# A minibinder and the surface of a sigma-70 factor

The target is the DNA-directed RNA polymerase sigma-70 factor from Actinomycetota.

Target sequence: MDPEKVAAAQQGDALALDRLLDELAPYVRRLCARIAPATADDATQEALLAIFRGLPSLRAPEAIMTWVRSVTVRTAIRLARRHDLEIATEETVMEPCVSSLEGLVDIDDALTRLPVSQRVVLILRMREGLSEQEIATTLGIPAGTVKSRLHRARAAFREVWES

Starting binder sequence: MKYLYEFLREIAKKYPDRKEQKEVIKALAKFVKKHPEFGEESFEIVKFIYWAHYADNDDELEELDDDN

The two are predicted to dock like this:
Amino acid sequence: MDPEKVAAAQQGDALALDRLLDELAPYVRRLCARIAPATADDATQEALLAIFRGLPSLRAPEAIMTWVRSVTVRTAIRLARRHDLEIATEETVMEPCVSSLEGLVDIDDALTRLPVSQRVVLILRMREGLSEQEIATTLGIPAGTVKSRLHRARAAFREVWES
Amino acid sequence: MKYLYEFLREIAKKYPDRKEQKEVIKALAKFVKKHPEFGEESFEIVKFIYWAHYADNDDELEELDDDN
Repeated sequence: MDPEKVAAAQQGDALALDRLLDELAPYVRRLCARIAPATADDATQEALLAIFRGLPSLRAPEAIMTWVRSVTVRTAIRLARRHDLEIATEETVMEPCVSSLEGLVDIDDALTRLPVSQRVVLILRMREGLSEQEIATTLGIPAGTVKSRLHRARAAFREVWES
Repeated sequence: MKYLYEFLREIAKKYPDRKEQKEVIKALAKFVKKHPEFGEESFEIVKFIYWAHYADNDDELEELDDDN
């Protein structure tokens, strides 16, 4: 991402802002779909709006991708947790007629079966390539918490993968 | 891509020793990385499974990323 383009968007250049958001949208959408698959569209819209509103306050244009990831991840987690609470309190099991797909056993399917807190640290570590400290900064939690959560998330993933 | 997932799931059945499983999947990761006809996604999948089940530390994972 070009820091000069980011700075222009921060200064109110409407064309630069529009192009910047168009460049960010596919990444934001992909990350929301991985973290909050059931609410991915809503999470994407909310994250892009938060990015739009917060961009003038970003102090270091060269840090835009780290900042965008942080905003997106936090938004997606919040929507995923809200959805999980709605499911837990509703007798909704007007289950969508979701039949198990034969042979569909990829990593993303396994991740959707984990609690959102475990799913996110696995995604950040292995899909986004973040270190434990970078995950801690992104989530706003202590690095020791990230380390223990990764350990439990790996174990939970192995159980789902092997079942 | 489906065949890759099937092979990854069969490693525990084919190789009963965890050390052997670890070496096989590590060799697979390097092989897939060298051969672009598998696509970028294939290496990331094998790397994920290696990390989740077999890697003991981040240095082992970094070794898969580094060709030099």

Every structure and outcome here comes from computational prediction, and none from an assay.

## Helix 3 and its neighbours

The first design combines R9A in binder helix 1 with W51Q in helix 3, and the predicted outcome is a loss of affinity. Neither it nor the starting binder can be placed reliably on the target, so contacts cannot explain the loss. The starting sequence remains the working design, the best so far, from which each new design is made and against which it is judged.

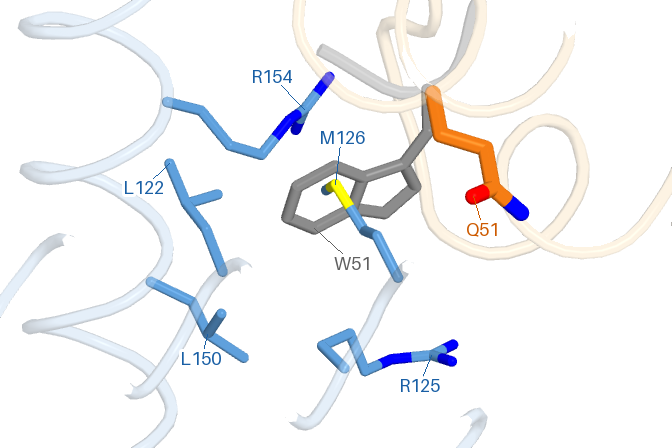
W51Q beside target R125, M126 and R154, with the old side chain in gray, the new one in orange and target residues in blue. The close-ups each come from a single predicted structure, whose polar contacts are dashed; the text goes by what most predictions agree on, which may be fewer bonds.

Pairing W51Y with H53V, both in helix 3, appears to improve predicted binding greatly. A well-defined complex emerges, in which Y51 lies against target R125, M126 and R154, and V53 against target F157, R158 and W161. They also make backbone hydrogen bonds to R154 and R158, respectively. Valine plausibly suits the aromatic patch better than polar histidine, although the two substitutions share the credit. This becomes the working design.

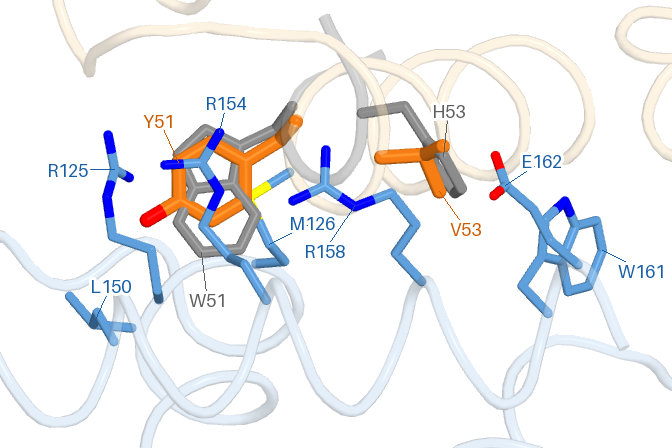
W51Y and H53V with target R125, M126, R154, R158 and W161.

In the model, R18N in helix 2 and I49F in helix 3 render the binder far less sticky toward the target. R18 had formed a salt bridge with target E162, despite the like charge of target R158 nearby, and I49 had nestled among target I107, F157 and W161. The variant has no dependable placement. Asparagine lacks the charge for the bridge, and phenylalanine may overfill the hydrophobic site.

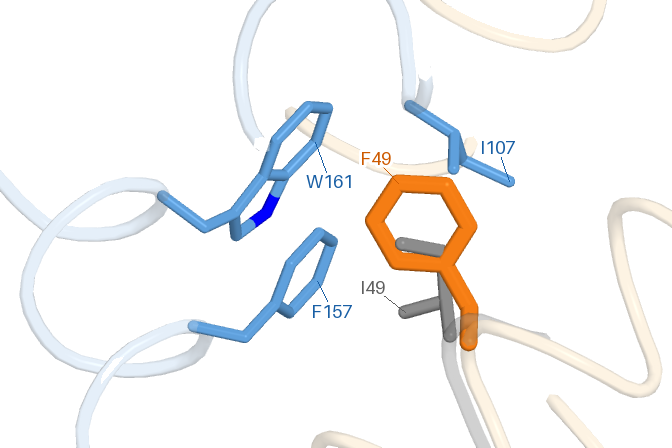
I49F with target I107, F157 and W161.

L8Y in helix 1 and A52Q in helix 3 are predicted to leave the binder much less able to bind. In the working design, L8 grazes target W161 and the A52 methyl group rests on target F157. Both replacements are larger and more polar, so crowding is possible, but the new complex is too uncertain to show it.

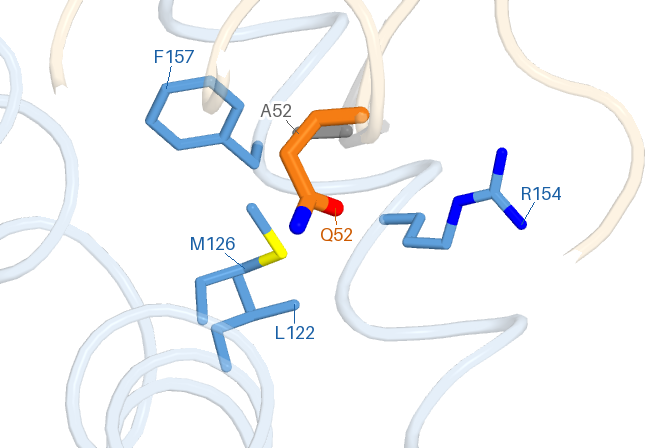
A52Q with target L122, M126, R154 and F157.

For R9K, I49T and Y51F together, the predicted outcome is a large loss of affinity. No clear binding mode survives. R9 had lain against target W161 and hydrogen-bonded to its backbone, which the shorter lysine may not reproduce. Threonine brings a hydroxyl to the nonpolar site of I49, while phenylalanine removes the hydroxyl of Y51. Any of the three could be responsible.

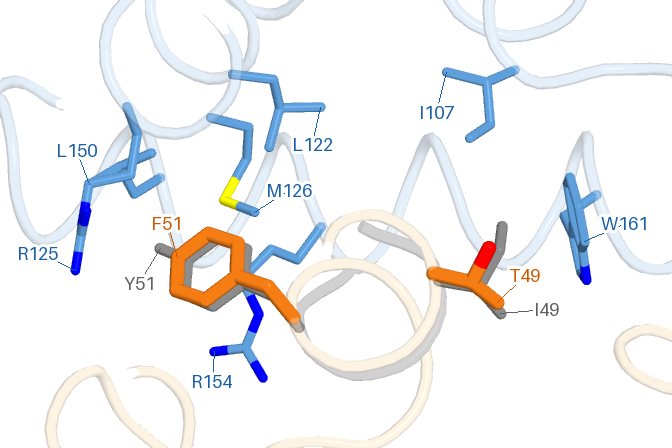
Y51F and I49T with target I107, R125, M126, R154 and W161.

R9I and Y51L, with A55M in the loop after helix 3, appear to impair modelled binding. I9 gives up target W161 and only brushes target L104. L51 keeps target M126 and the backbone bond to R154, but loses the tyrosine's packing against R125 and R154. Binder Y5 also leaves target I107. New contacts, including M55 against R154, apparently do not compensate.

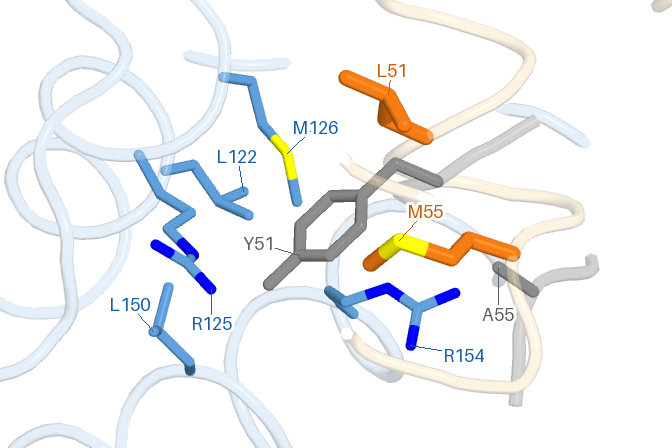
Y51L and A55M with target L122, R125, M126, L150 and R154.

## Around target I107, M126 and F157

Y5M in helix 1 and L61A in helix 4 render the binder far less sticky in the prediction. The Y5 ring had spanned target D106, I107 and W161, while L61 had touched target M126. Losing a flat ring and shortening a leucine probably removes useful packing surface, though the variant cannot be positioned with any certainty.

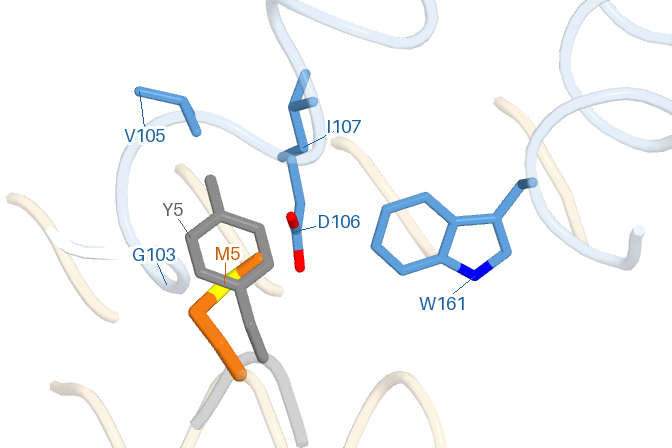
Y5M with target V105, D106, I107 and W161.

A design with I45W and A52D in helix 3, plus L61W, is expected to be much less able to bind. The original side chains had met target I107, F157 and M126, respectively, and no trustworthy arrangement replaces theirs. Two bulky indoles and a carboxylate may be too much for these nonpolar contacts to accommodate.

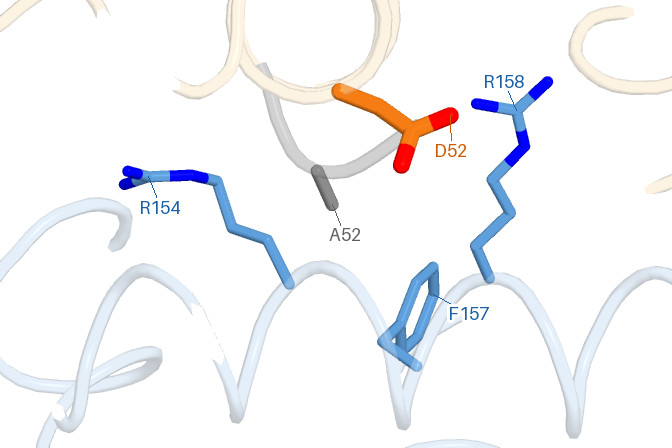
A52D with target R154, F157 and R158.

For Y51M with A52D, the prediction is a loss of affinity. D52 stays against target F157, and both it and binder D58 gain salt bridges to target R154. However, M51 retains only target M126, and binder A55 loses its backbone bond to R154. The new charge pairs may not repay the lost packing and the cost of drawing a carboxylate out of water.

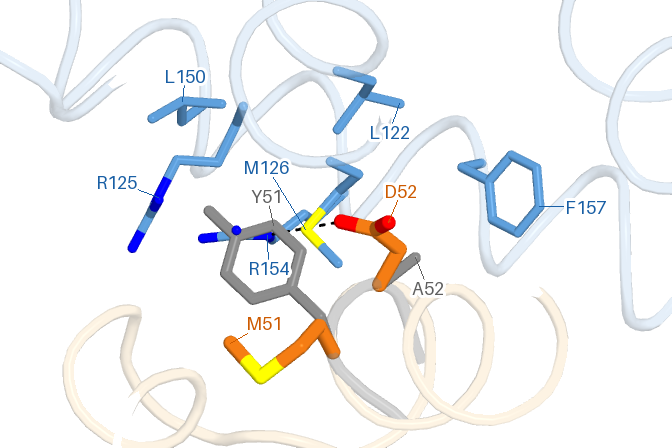
Y51M and A52D with target R125, M126, R154 and F157.

The adjacent substitutions A52S and V53I appear to weaken computed binding. Both residues keep their packing partners, but position 53 loses its backbone bond to target R158, and binder R18 loses its salt bridge to target E162. Even a little extra bulk here may shift the binder enough to disturb nearby polar contacts.

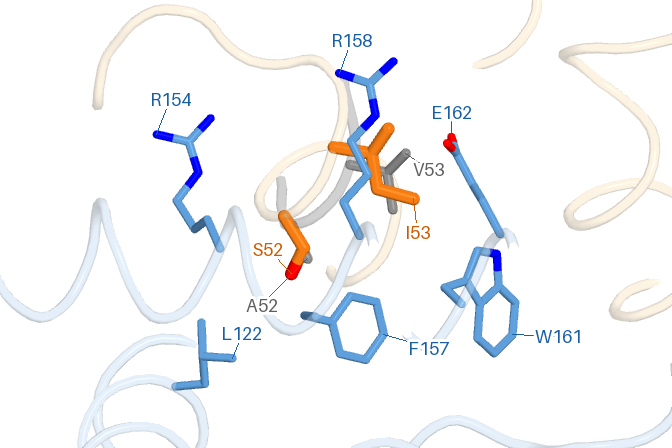
V53I and A52S with target R154, F157, R158, W161 and E162.

In the model, F48L in helix 3 and D58E in helix 4 make the binder less sticky. F48 had reached target I107, L111, M126 and F157, whereas leucine misses L111. E58 preserves the salt bridge to target R125, and binder E44 gains one to target R127. The shorter reach at position 48 is a plausible cause, though it is not tested alone.

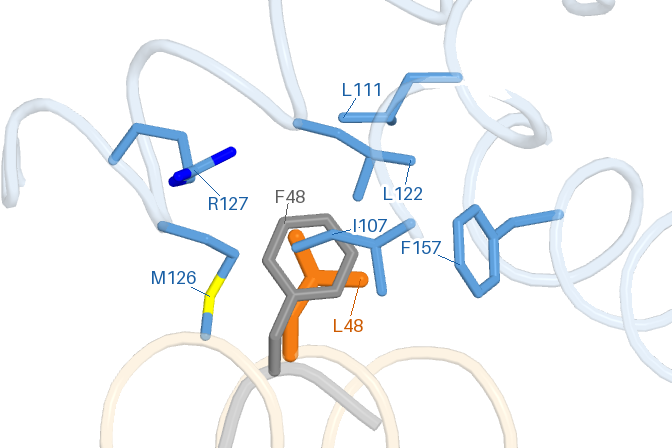
F48L with target I107, L111, M126 and F157.

## The binder's periphery and the edge by target R125

E10S in helix 1 and F31Y in helix 2 are predicted to leave the binder better able to bind. Neither position has a lasting contact with the target before or after, so the interface offers no direct explanation. An effect on the binder's own fold is possible. Both substitutions enter the working design.

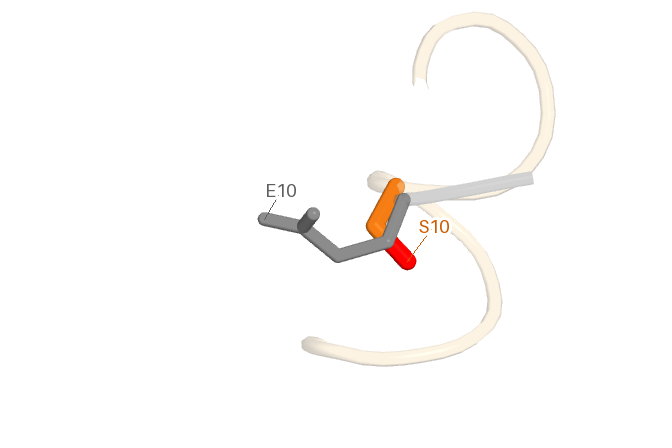
E10S, with no target residue near enough to be drawn.

The next design carries I25V in helix 2 and the loop substitutions D56P and D66E, and its predicted outcome is a gain of affinity. Positions 25 and 66 make no steady target contact, and position 56 only skims target R154 in either form. Binder Y51 and A55 even lose their backbone bonds to R154, and D58 its salt bridge to target R125. Proline may stiffen the loop, but the contacts do not account for the gain. All three substitutions are carried forward.

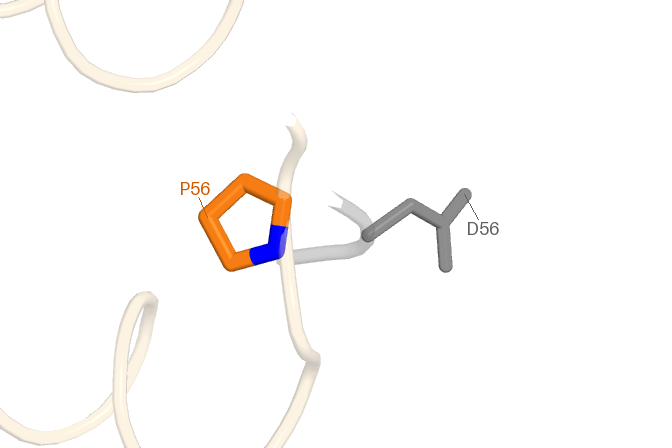
D56P, with no target residue within drawing range.

Y51D and Y54I in helix 3, together with D58A, appear to impair predicted binding severely. D51 keeps target M126 and regains a backbone bond to R154, but no longer packs against R125 or R154. I54 loses a faint touch on target E162, while A58 gains target L150 and a backbone bond to R125. The result suggests that these arginines are better served by a ring at position 51 than by a small opposite charge.

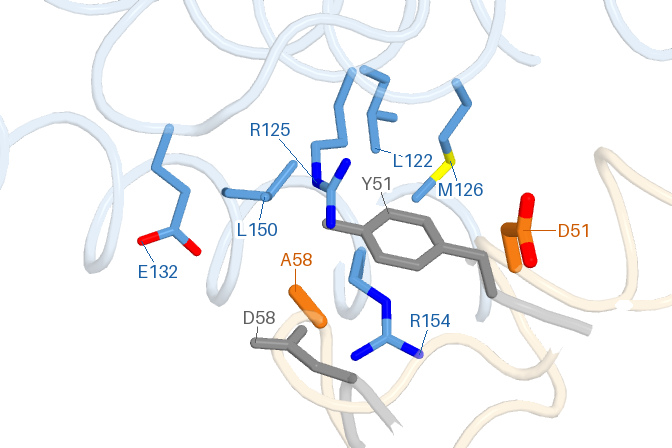
Y51D and D58A with target R125, M126, E132, L150 and R154.

## The surface around target W161

As modelled, Y5K and I11L in helix 1 render the binder far less sticky. K5 forms a salt bridge with target D106 but abandons target I107 and W161, which the tyrosine had covered. Position 11 has no persistent target contact either way, so the likelier cause is the exchange of broad aromatic packing for one charge pair.

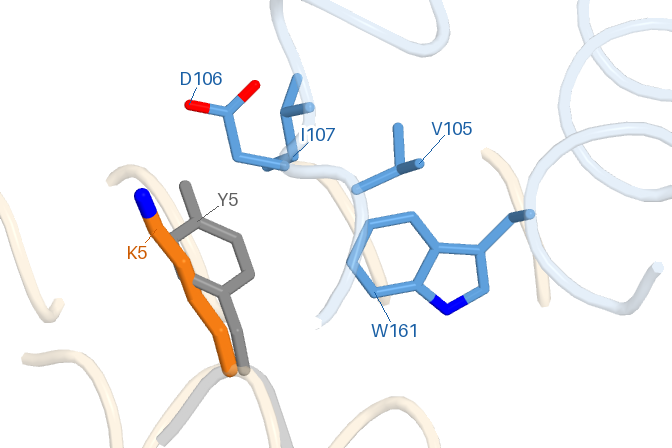
Y5K with target V105, D106, I107 and W161.

Q21N in helix 2 and V53F are expected to leave the binder much less able to bind. N21 loses a marginal contact with target E162. F53 keeps target R158 and W161 but trades F157 for E162, and binder Y5 slips off target I107. The ring may be too large for the space that valine fills.

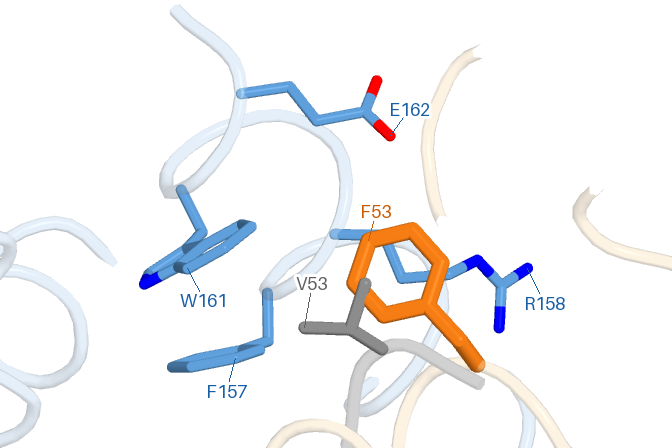
V53F with target F157, R158, W161 and E162.

For R18K with the helix 3 substitution K47E, the predicted outcome is a loss of affinity. Position 47 rests on target M126 with either charge. K18, however, scarcely reaches target E162, losing both that salt bridge and the packing against target R158. Arginine's length and broad guanidinium group may matter beyond its charge.

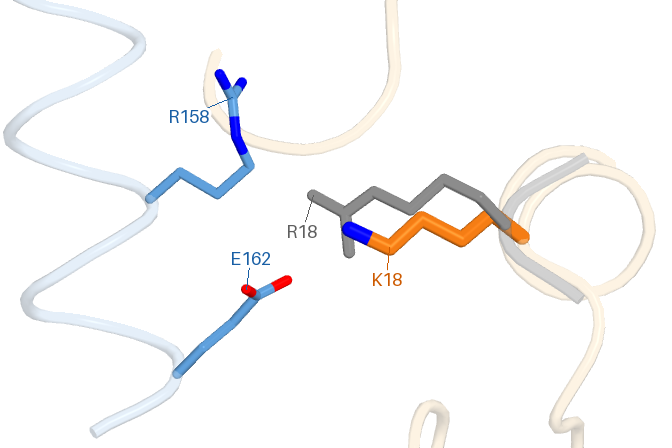
R18K with target R158 and E162.

I49V, Y54Q and L61K appear to reduce computed binding sharply. Valine, one carbon smaller than isoleucine, keeps target W161 but loses I107 and F157. Positions 54 and 61 have at most glancing contacts before and after, and binder K47 leaves target M126. A gap at position 49 is a likely contributor.

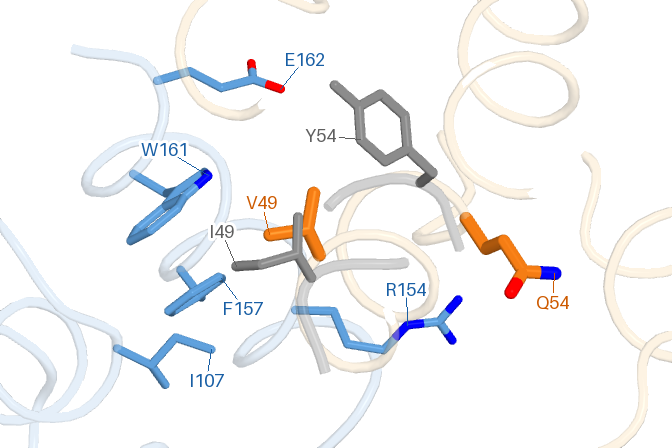
I49V and Y54Q with target I107, R154, F157, W161 and E162.

F48M, I49V and P56I make the binder far less sticky in the prediction. M48 exchanges target L111 for L122, and I56 only grazes target R154, as proline did. V49 again loses target I107 and F157, and added backbone hydrogen bonds do not rescue the design. The recurrence strengthens the case for isoleucine without isolating its effect.

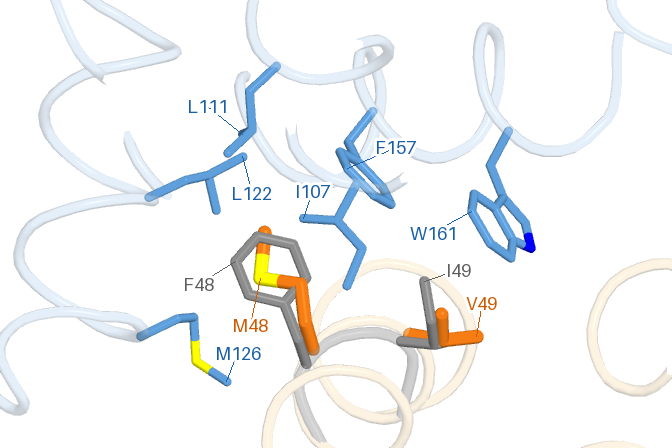
F48M and I49V with target I107, L111, L122, M126, F157 and W161.

## The interface as a whole

The best design overall carries E10S, I25V, F31Y, W51Y, H53V, D56P and D66E. It has a confidently modelled interface and is predicted to bind far better than the starting binder.

Final binder sequence: MKYLYEFLRSIAKKYPDRKEQKEVVKALAKYVKKHPEFGEESFEIVKFIYYAVYAPNDDELEELDEDN

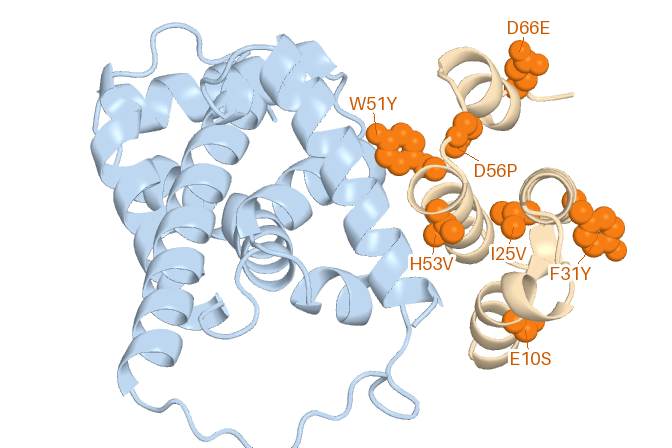
The final complex, with the target in pale blue, the binder in pale orange and the side chains that differ from the start as orange spheres.

The predictions favor a closely fitted hydrophobic face on binder helix 3, laid over target I107, L111, M126, F157 and W161. That means phenylalanine at 48 to reach L111, isoleucine at 49 to span I107, F157 and W161, and compact alanine and valine at 52 and 53, supported by I45. Around this core, they favor tyrosine at 5 over target I107 and W161, tyrosine at 51 against target R125, M126 and R154, and arginines at 9 and 18 to meet the target's W161 backbone and E162.

Because every design changes several residues, these preferences are inferences. The predictions argue against enlarging positions 52 and 53, altering the size or polarity of 49, and giving up aromatic packing for a salt bridge. They also favor keeping the core intact while exploring positions with little or no target contact.